# A minibinder against an acylphosphatase-like domain

The binder covers a surface made of one helix, a strand and the loops beside them. This surface belongs to an acylphosphatase-like domain-containing protein from Lentimicrobium sp., and the 87-residue minibinder meets it mainly through four strands.

Target sequence: MNVRSEIRFSRVKHADGFGFNCMKTAYTLDVKGRLDCYPEGDNQIIAEADENNLNAFIAWIKDNIDDDSQLTCYNSLNYSGVYKEFDIFLHASIPL

Starting binder sequence: SIDELRKMFDDVQTVRADGVLEVILSRKFRKKDLNDVVIQRTIDRVKEILLSLSSDGTIEVDIFVMPAASDPDGNYVTLFINAIPNV

In silico complex, binder last:
Amino acid sequence: MNVRSEIRFSRVKHADGFGFNCMKTAYTLDVKGRLDCYPEGDNQIIAEADENNLNAFIAWIKDNIDDDSQLTCYNSLNYSGVYKEFDIFLHASIPL
Amino acid sequence: SIDELRKMFDDVQTVRADGVLEVILSRKFRKKDLNDVVIQRTIDRVKEILLSLSSDGTIEVDIFVMPAASDPDGNYVTLFINAIPNV
């Protein structure tokens, strides 16, 4: 069953390949959506996939963020199906 | 320069934080045009362009290749490159 999740977390470390590995993992698991990296280290992912694959993707994210980071997952109101790939978006220069 | 990368690739994204630079590159190829020789030459050229940004001459590189998005005939692939010069 195709599901949608919005995933939010903060990362202290930047420019370390996390986004690239996130994209690689999403493609491997057939997860569609986007990663948005915001200033001050905020990260937001919209992810749409089969439920089992989405759960595996979330587990990967948990294993690859800082141990003390809080990860928040929100169920979307609706699976949209508008994403045909998983993209990375880097918003403005990251301060500090 | 980064402008040289923009001539070689369909997409170039950079992030710089705390003295570290990460460069994410992608380019669509016909399947018949991409092989190990082309991949290695592309990586070597990326390293040459980014070498002046490395403090010790090292650049971490990772790649992957997947079917191109919105390609119903399956004739194209996208090469993704992640490059992190040690700054």

All structures and binding outcomes described here are computed, not measured. Each design is made from, and compared with, the best one so far, called the reference. The starting binder is the first reference.

## Strand 2 and the loop at the rim

The first design carries p.Ile24Val, and the predicted call is enhanced binding. On binder strand 2, isoleucine rests against target Phe20. Valine keeps that contact and adds target Leu90, although binder Val15 loses its own contact with Leu90. One carbon shorter but still branched and nonpolar, valine may fit more easily between the target's helix and strand. This design becomes the reference.

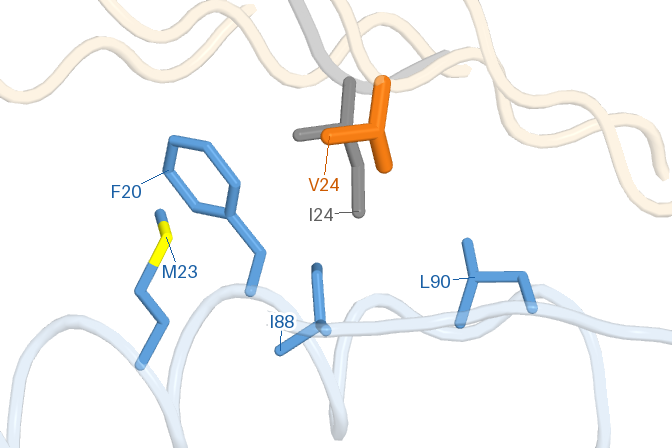
The p.Ile24Val edit, with the old side chain in gray, the new one in orange, and target Phe20, Met23, Ile88 and Leu90 in blue. Throughout, dashed lines are the polar contacts of just the one model drawn; only those that persist from model to model count as bonds in the text.

If the binder is edited by p.Leu21Val, it is expected to bind about as strongly as before. Leucine at this strand 2 position only grazes target Ala15, whereas valine lies against target Leu96. That residue ends the chain shown and may be too mobile to offer much. The reference stays.

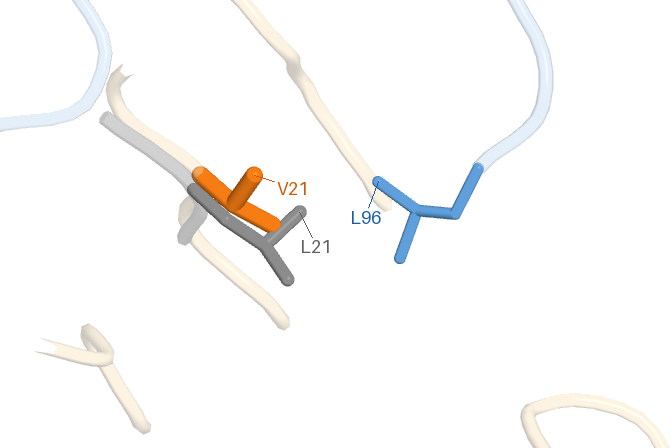
The p.Leu21Val edit beside target Leu96.

Introduce p.Ala69Gln, and the result is a decline in predicted binding. Alanine, in a binder loop, contacts target Glu85. Glutamine reaches target Lys84 as well, and binder Val15 regains target Leu90. These added contacts do not explain the decline, and the edit is dropped.

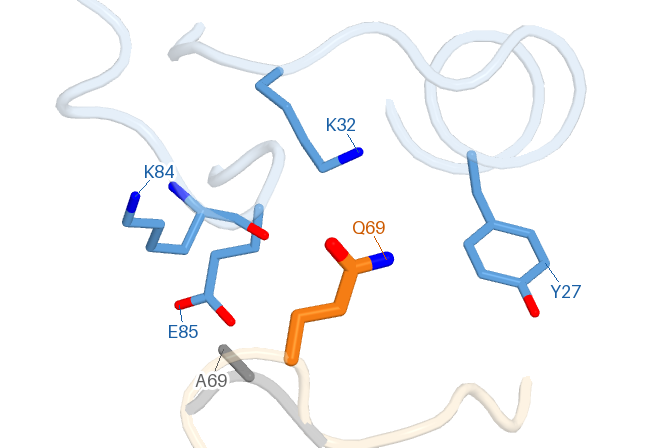
The p.Ala69Gln edit with target Tyr27, Lys32, Lys84 and Glu85.

## Along the target helix and its margins

The effect of p.Met66Val is to raise modelled affinity. Both side chains meet target Tyr27 from binder strand 3, but the neighbouring contacts shift. Relative to the reference, binder Phe64 gains target Met23 and binder Phe80 gains Tyr27, while binder Pro67 loses Tyr27. A compact, strand-favoring valine plausibly lets the aromatic rings settle against the helix. The edit is carried forward.

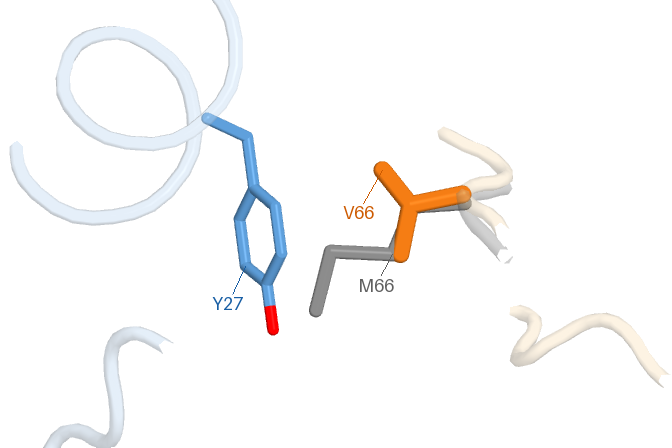
The p.Met66Val edit beside target Tyr27.

Within strand 3, p.Asp62Glu is predicted to disfavor binding. Aspartate lies against target Phe20 and forms a salt bridge with target Lys24, and glutamate does the same. The contacts leave the loss unexplained, though a longer, more flexible side chain may cost more to hold in place. Aspartate is retained.

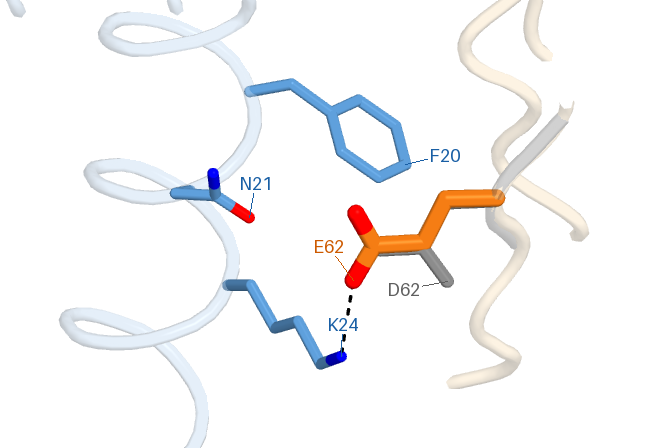
The p.Asp62Glu edit with target Phe20, Asn21 and Lys24.

The design combining p.Val24Leu and p.Phe64Tyr is computed to associate with the target far less readily than the reference. Beforehand, binder Val24 touches target Phe20, Ile88 and Leu90, while binder Phe64 spans target Phe20, Met23, Lys24 and Tyr27. Afterwards, the binder cannot be placed reliably. A bulkier aliphatic group and an added hydroxyl could each disturb this packing, but this design alone cannot separate them. Neither edit is kept.

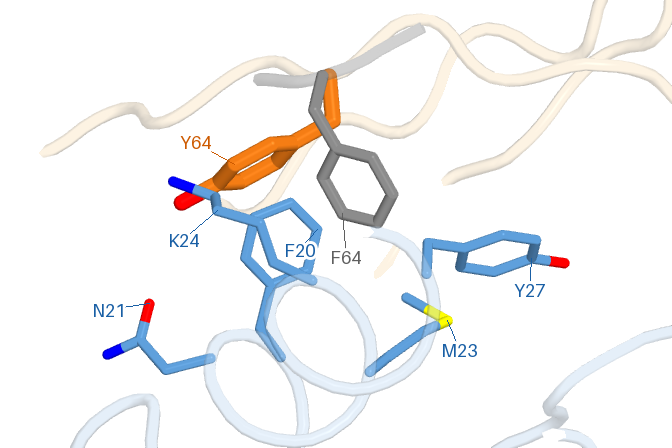
The p.Phe64Tyr edit, overlaid on the earlier design's pose, with target Phe20, Asn21, Met23, Lys24 and Tyr27.

For p.Arg16Leu together with p.Ala69Phe, the prediction is essentially unchanged binding. On binder strand 1, Arg16 skims target Ile94 and Leu96, and leucine makes fuller contact with Ile94. In the binder loop, Phe69 adds target Lys84 to the existing contact with Glu85. Extra nonpolar surface at these margins seems to offer little, unless the two edits offset each other. The reference stands.

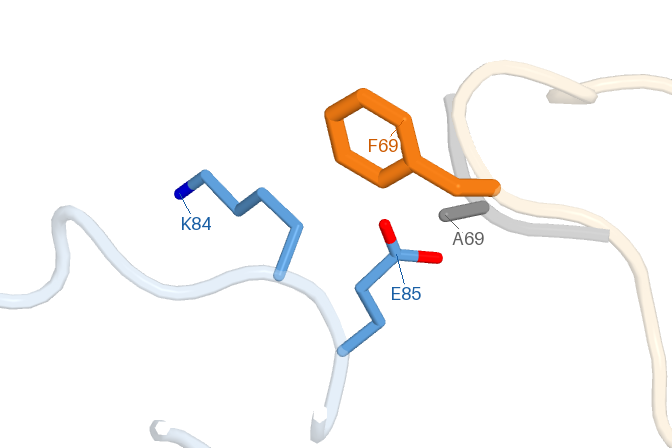
The p.Ala69Phe edit with target Lys84 and Glu85.

If the binder receives p.Phe80Lys, it is expected to bind far less strongly. From strand 4, the phenylalanine ring nestles against target Phe20, Met23 and Tyr27, while the lysine design yields no dependable arrangement of the complex. The likely cause is the exchange of a broad aromatic face for a charge that is costly to bury among these residues. Phenylalanine stays.

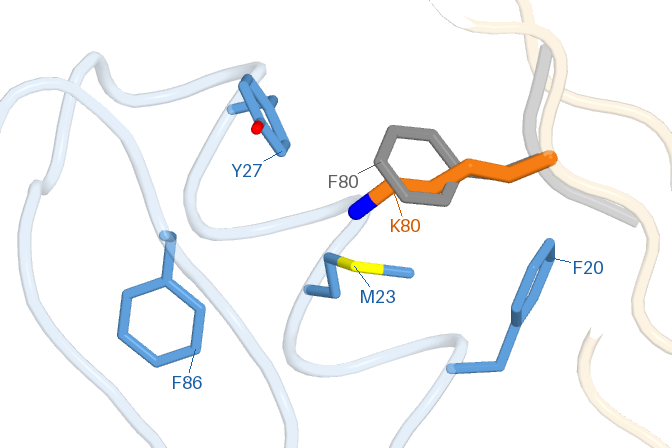
The p.Phe80Lys edit, overlaid on the earlier design's pose, with target Phe20, Met23, Tyr27 and Phe86.

Introducing p.Ile63Trp gives no real shift in predicted binding. Isoleucine on binder strand 3 only brushes target Phe20 and Lys24, and even the large tryptophan merely brushes Phe20. Side chains alternate faces along a strand, so this one, between binder Asp62 and Phe64, probably points away from the target. The edit is not adopted.

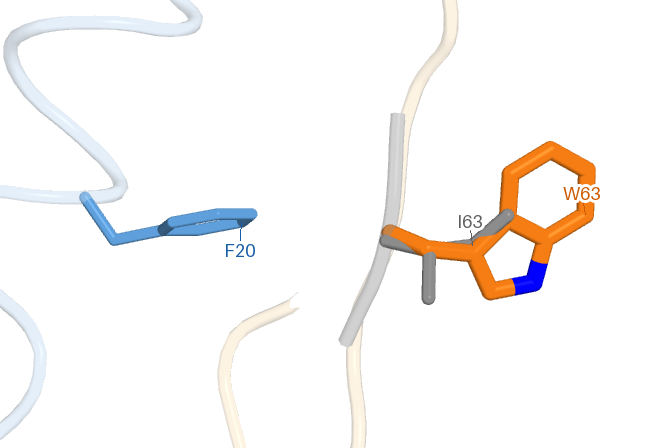
The p.Ile63Trp edit near target Phe20.

## The target loop before the helix

Made together, p.Ala17Ser and p.Ile63Ser raise computed affinity. On binder strand 1, Ser17 rests against target His14 as alanine does. On strand 3, Ser63 keeps a glancing contact with target Phe20 and loses the one with Lys24. Both positions become more polar, but the contacts do not account for the gain, and neither edit can be credited alone. Both enter the reference.

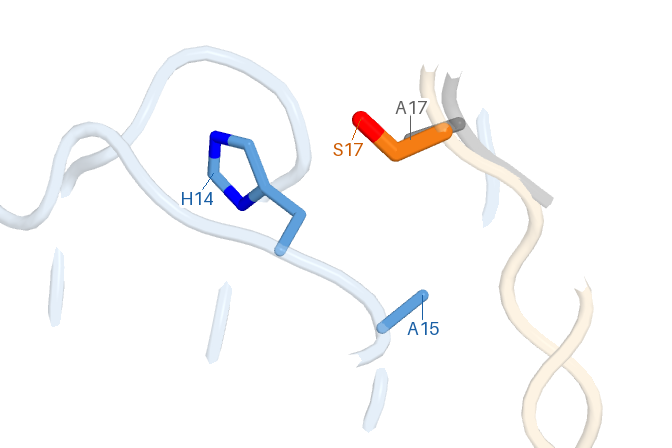
The p.Ala17Ser edit with target His14 and Ala15.

In strand 2, p.Glu22Leu strongly disfavors modelled binding. Glutamate lies along target Ala15 and hydrogen-bonds to the backbone of target Gly17. With leucine, no trustworthy placement emerges. A leucine side chain cannot accept a hydrogen bond, which suggests that this polar link helps to position the binder on the loop. Glutamate is retained.

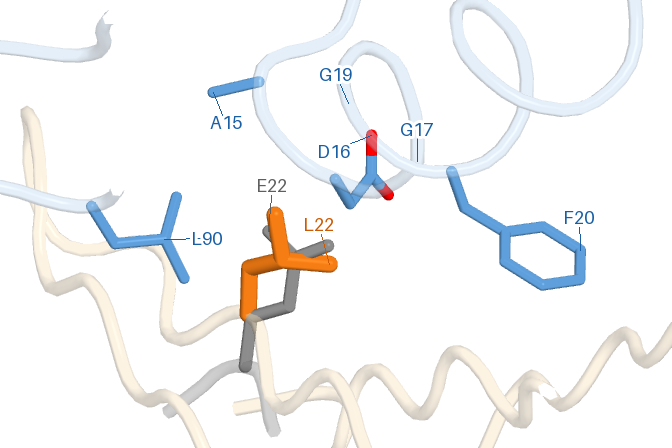
The p.Glu22Leu edit with target Ala15, Asp16, Gly17, Gly19, Phe20 and Leu90.

The p.Val20Leu design is predicted to associate about as readily as the reference. Valine on binder strand 2 sits against target Ala15, whereas leucine makes only light contact with target His14 and Ala15. Close packing here appears to matter little, and the reference is unchanged.

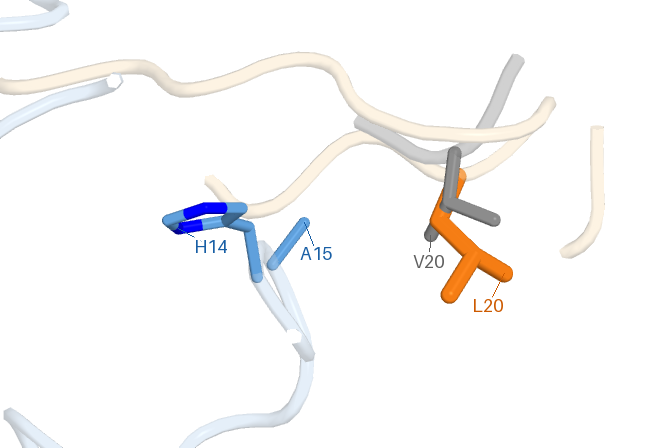
The p.Val20Leu edit with target His14 and Ala15.

## Around target Phe20 and Leu90

For p.Asp62Tyr, the predicted call is reduced binding. The strand 3 aspartate's salt bridge to target Lys24 disappears, and tyrosine, despite its size, hardly reaches target Phe20. Taken with the glutamate design, this suggests that the position needs both a negative charge and a short reach. The edit is discarded.

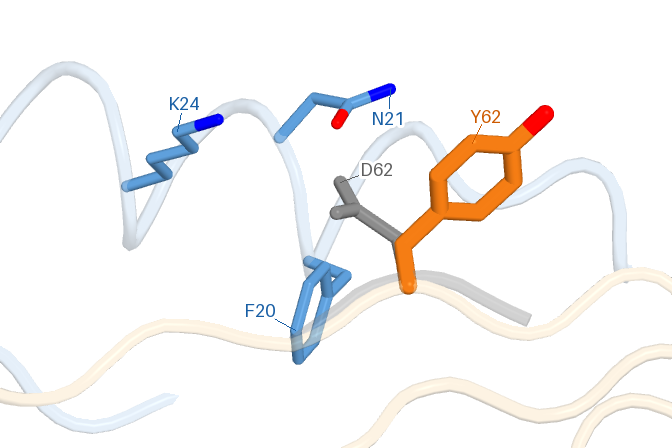
The p.Asp62Tyr edit with target Phe20, Asn21 and Lys24.

If p.Val24Pro and p.Phe64Leu are both made, the binder is expected to hold the target far less strongly. In the reference, binder Val24 contacts target Phe20 and Leu90, and binder Phe64 lies along the target helix. The edited binder has no reliable docking position. Proline lacks the backbone NH used in strand pairing, and leucine lacks a flat ring, so either or both may be responsible. Neither is carried forward.

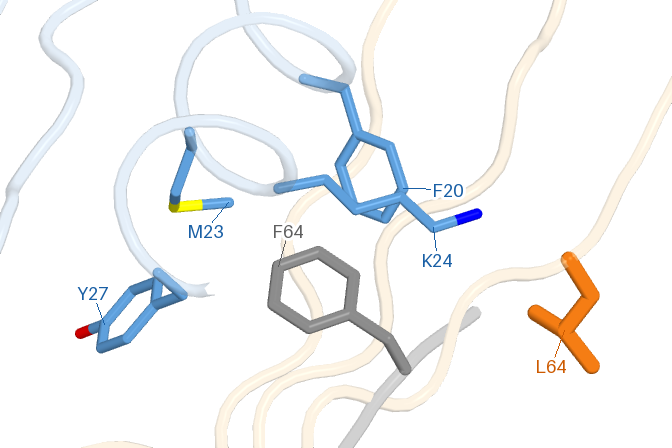
The p.Phe64Leu edit, overlaid on the earlier design's pose, with target Phe20, Met23, Lys24 and Tyr27.

Introduce p.Phe64Tyr alone, and predicted binding declines. The strand 3 ring still meets target Phe20, Lys24 and Tyr27 but loses target Met23, perhaps because it shifts to accommodate the hydroxyl. The loss is smaller than with p.Val24Leu alongside, hinting that leucine contributes there, although the references differ. Phenylalanine remains.

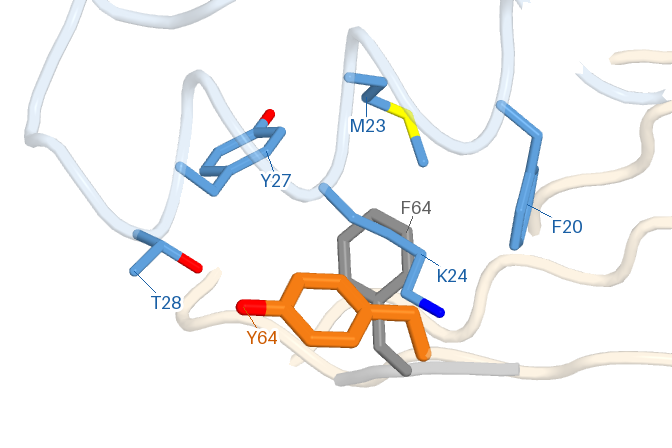
The p.Phe64Tyr edit with target Phe20, Met23, Lys24, Tyr27 and Thr28.

The edit p.Val24Ile, which restores the starting residue on strand 2, lowers modelled affinity. Isoleucine keeps target Phe20 but exchanges target Leu90 for Ile88. This agrees with the first design and supports the inference that the smaller valine suits the space. Valine stays.

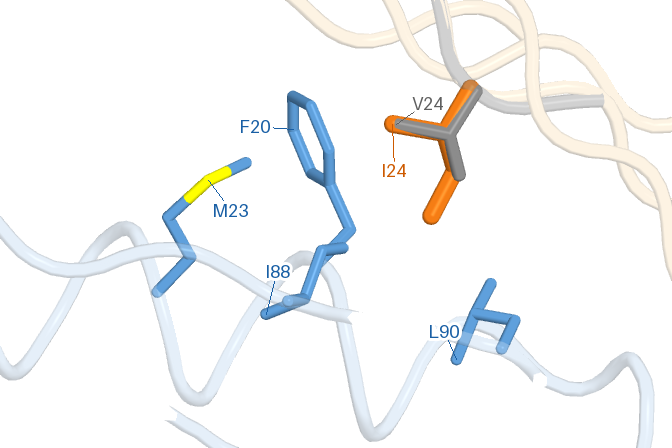
The p.Val24Ile edit with target Phe20, Met23, Ile88 and Leu90.

On strand 1, p.Val15Met has a roughly neutral influence on predicted binding. Valine touches target Ala15, and the longer methionine also reaches target Cys37, Pro39 and Leu90. Meanwhile, binder Val20 loses its contact with Ala15. That loss, or the cost of ordering a flexible side chain, may cancel the new packing. The edit is not kept.

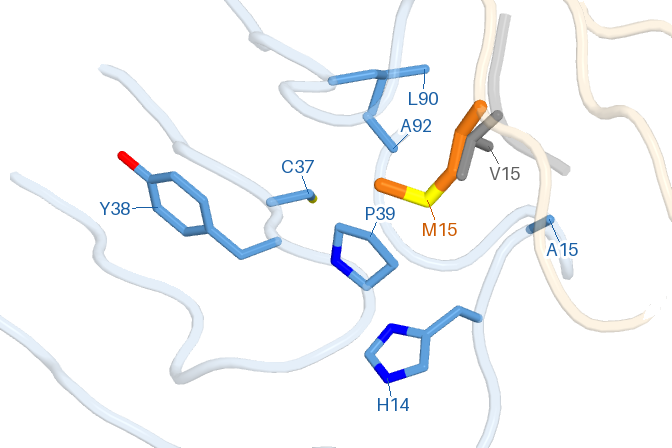
The p.Val15Met edit with target His14, Ala15, Cys37, Tyr38, Pro39, Leu90 and Ala92.

## The interface as a whole

The best design carries p.Ala17Ser, p.Ile24Val, p.Ile63Ser and p.Met66Val. It is predicted to bind far better than the starting binder, and its interface is modelled with confidence.

Final binder sequence: SIDELRKMFDDVQTVRSDGVLEVVLSRKFRKKDLNDVVIQRTIDRVKEILLSLSSDGTIEVDSFVVPAASDPDGNYVTLFINAIPNV

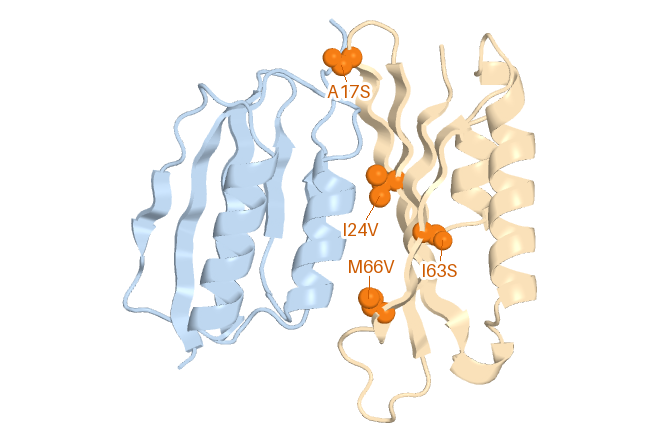
The final complex, with the target in pale blue, the binder in pale orange and the side chains that differ from the start as orange spheres.

The predictions favor a closely fitted nonpolar centre over target Phe20, Met23 and Tyr27. Binder Phe64 and Phe80 supply the aromatic surfaces, flanked by compact valines: Val24 between target Phe20 and Leu90, and Val66 against target Tyr27.

Around this centre, they favor specific polar partners, namely binder Asp62 for target Lys24 and binder Glu22 for the backbone of target Gly17. Binder Gln13 also hydrogen-bonds to the backbone of target Ile88 and Leu90, while binder Asn82 and Ile84 touch target Phe20 and Asp16 respectively, but no design tests these positions. The serines at binder positions 17 and 63 are supported only as a pair.

The predictions argue against lysine at binder position 80, tyrosine at 64, leucine at 22, isoleucine at 24, glutamate or tyrosine at 62, and glutamine at 69. Both paired changes at binder positions 24 and 64 are strongly disfavored. Larger nonpolar side chains at the margins bring no computed gain, so this target appears to reward fit at the centre more than added contact at the edges.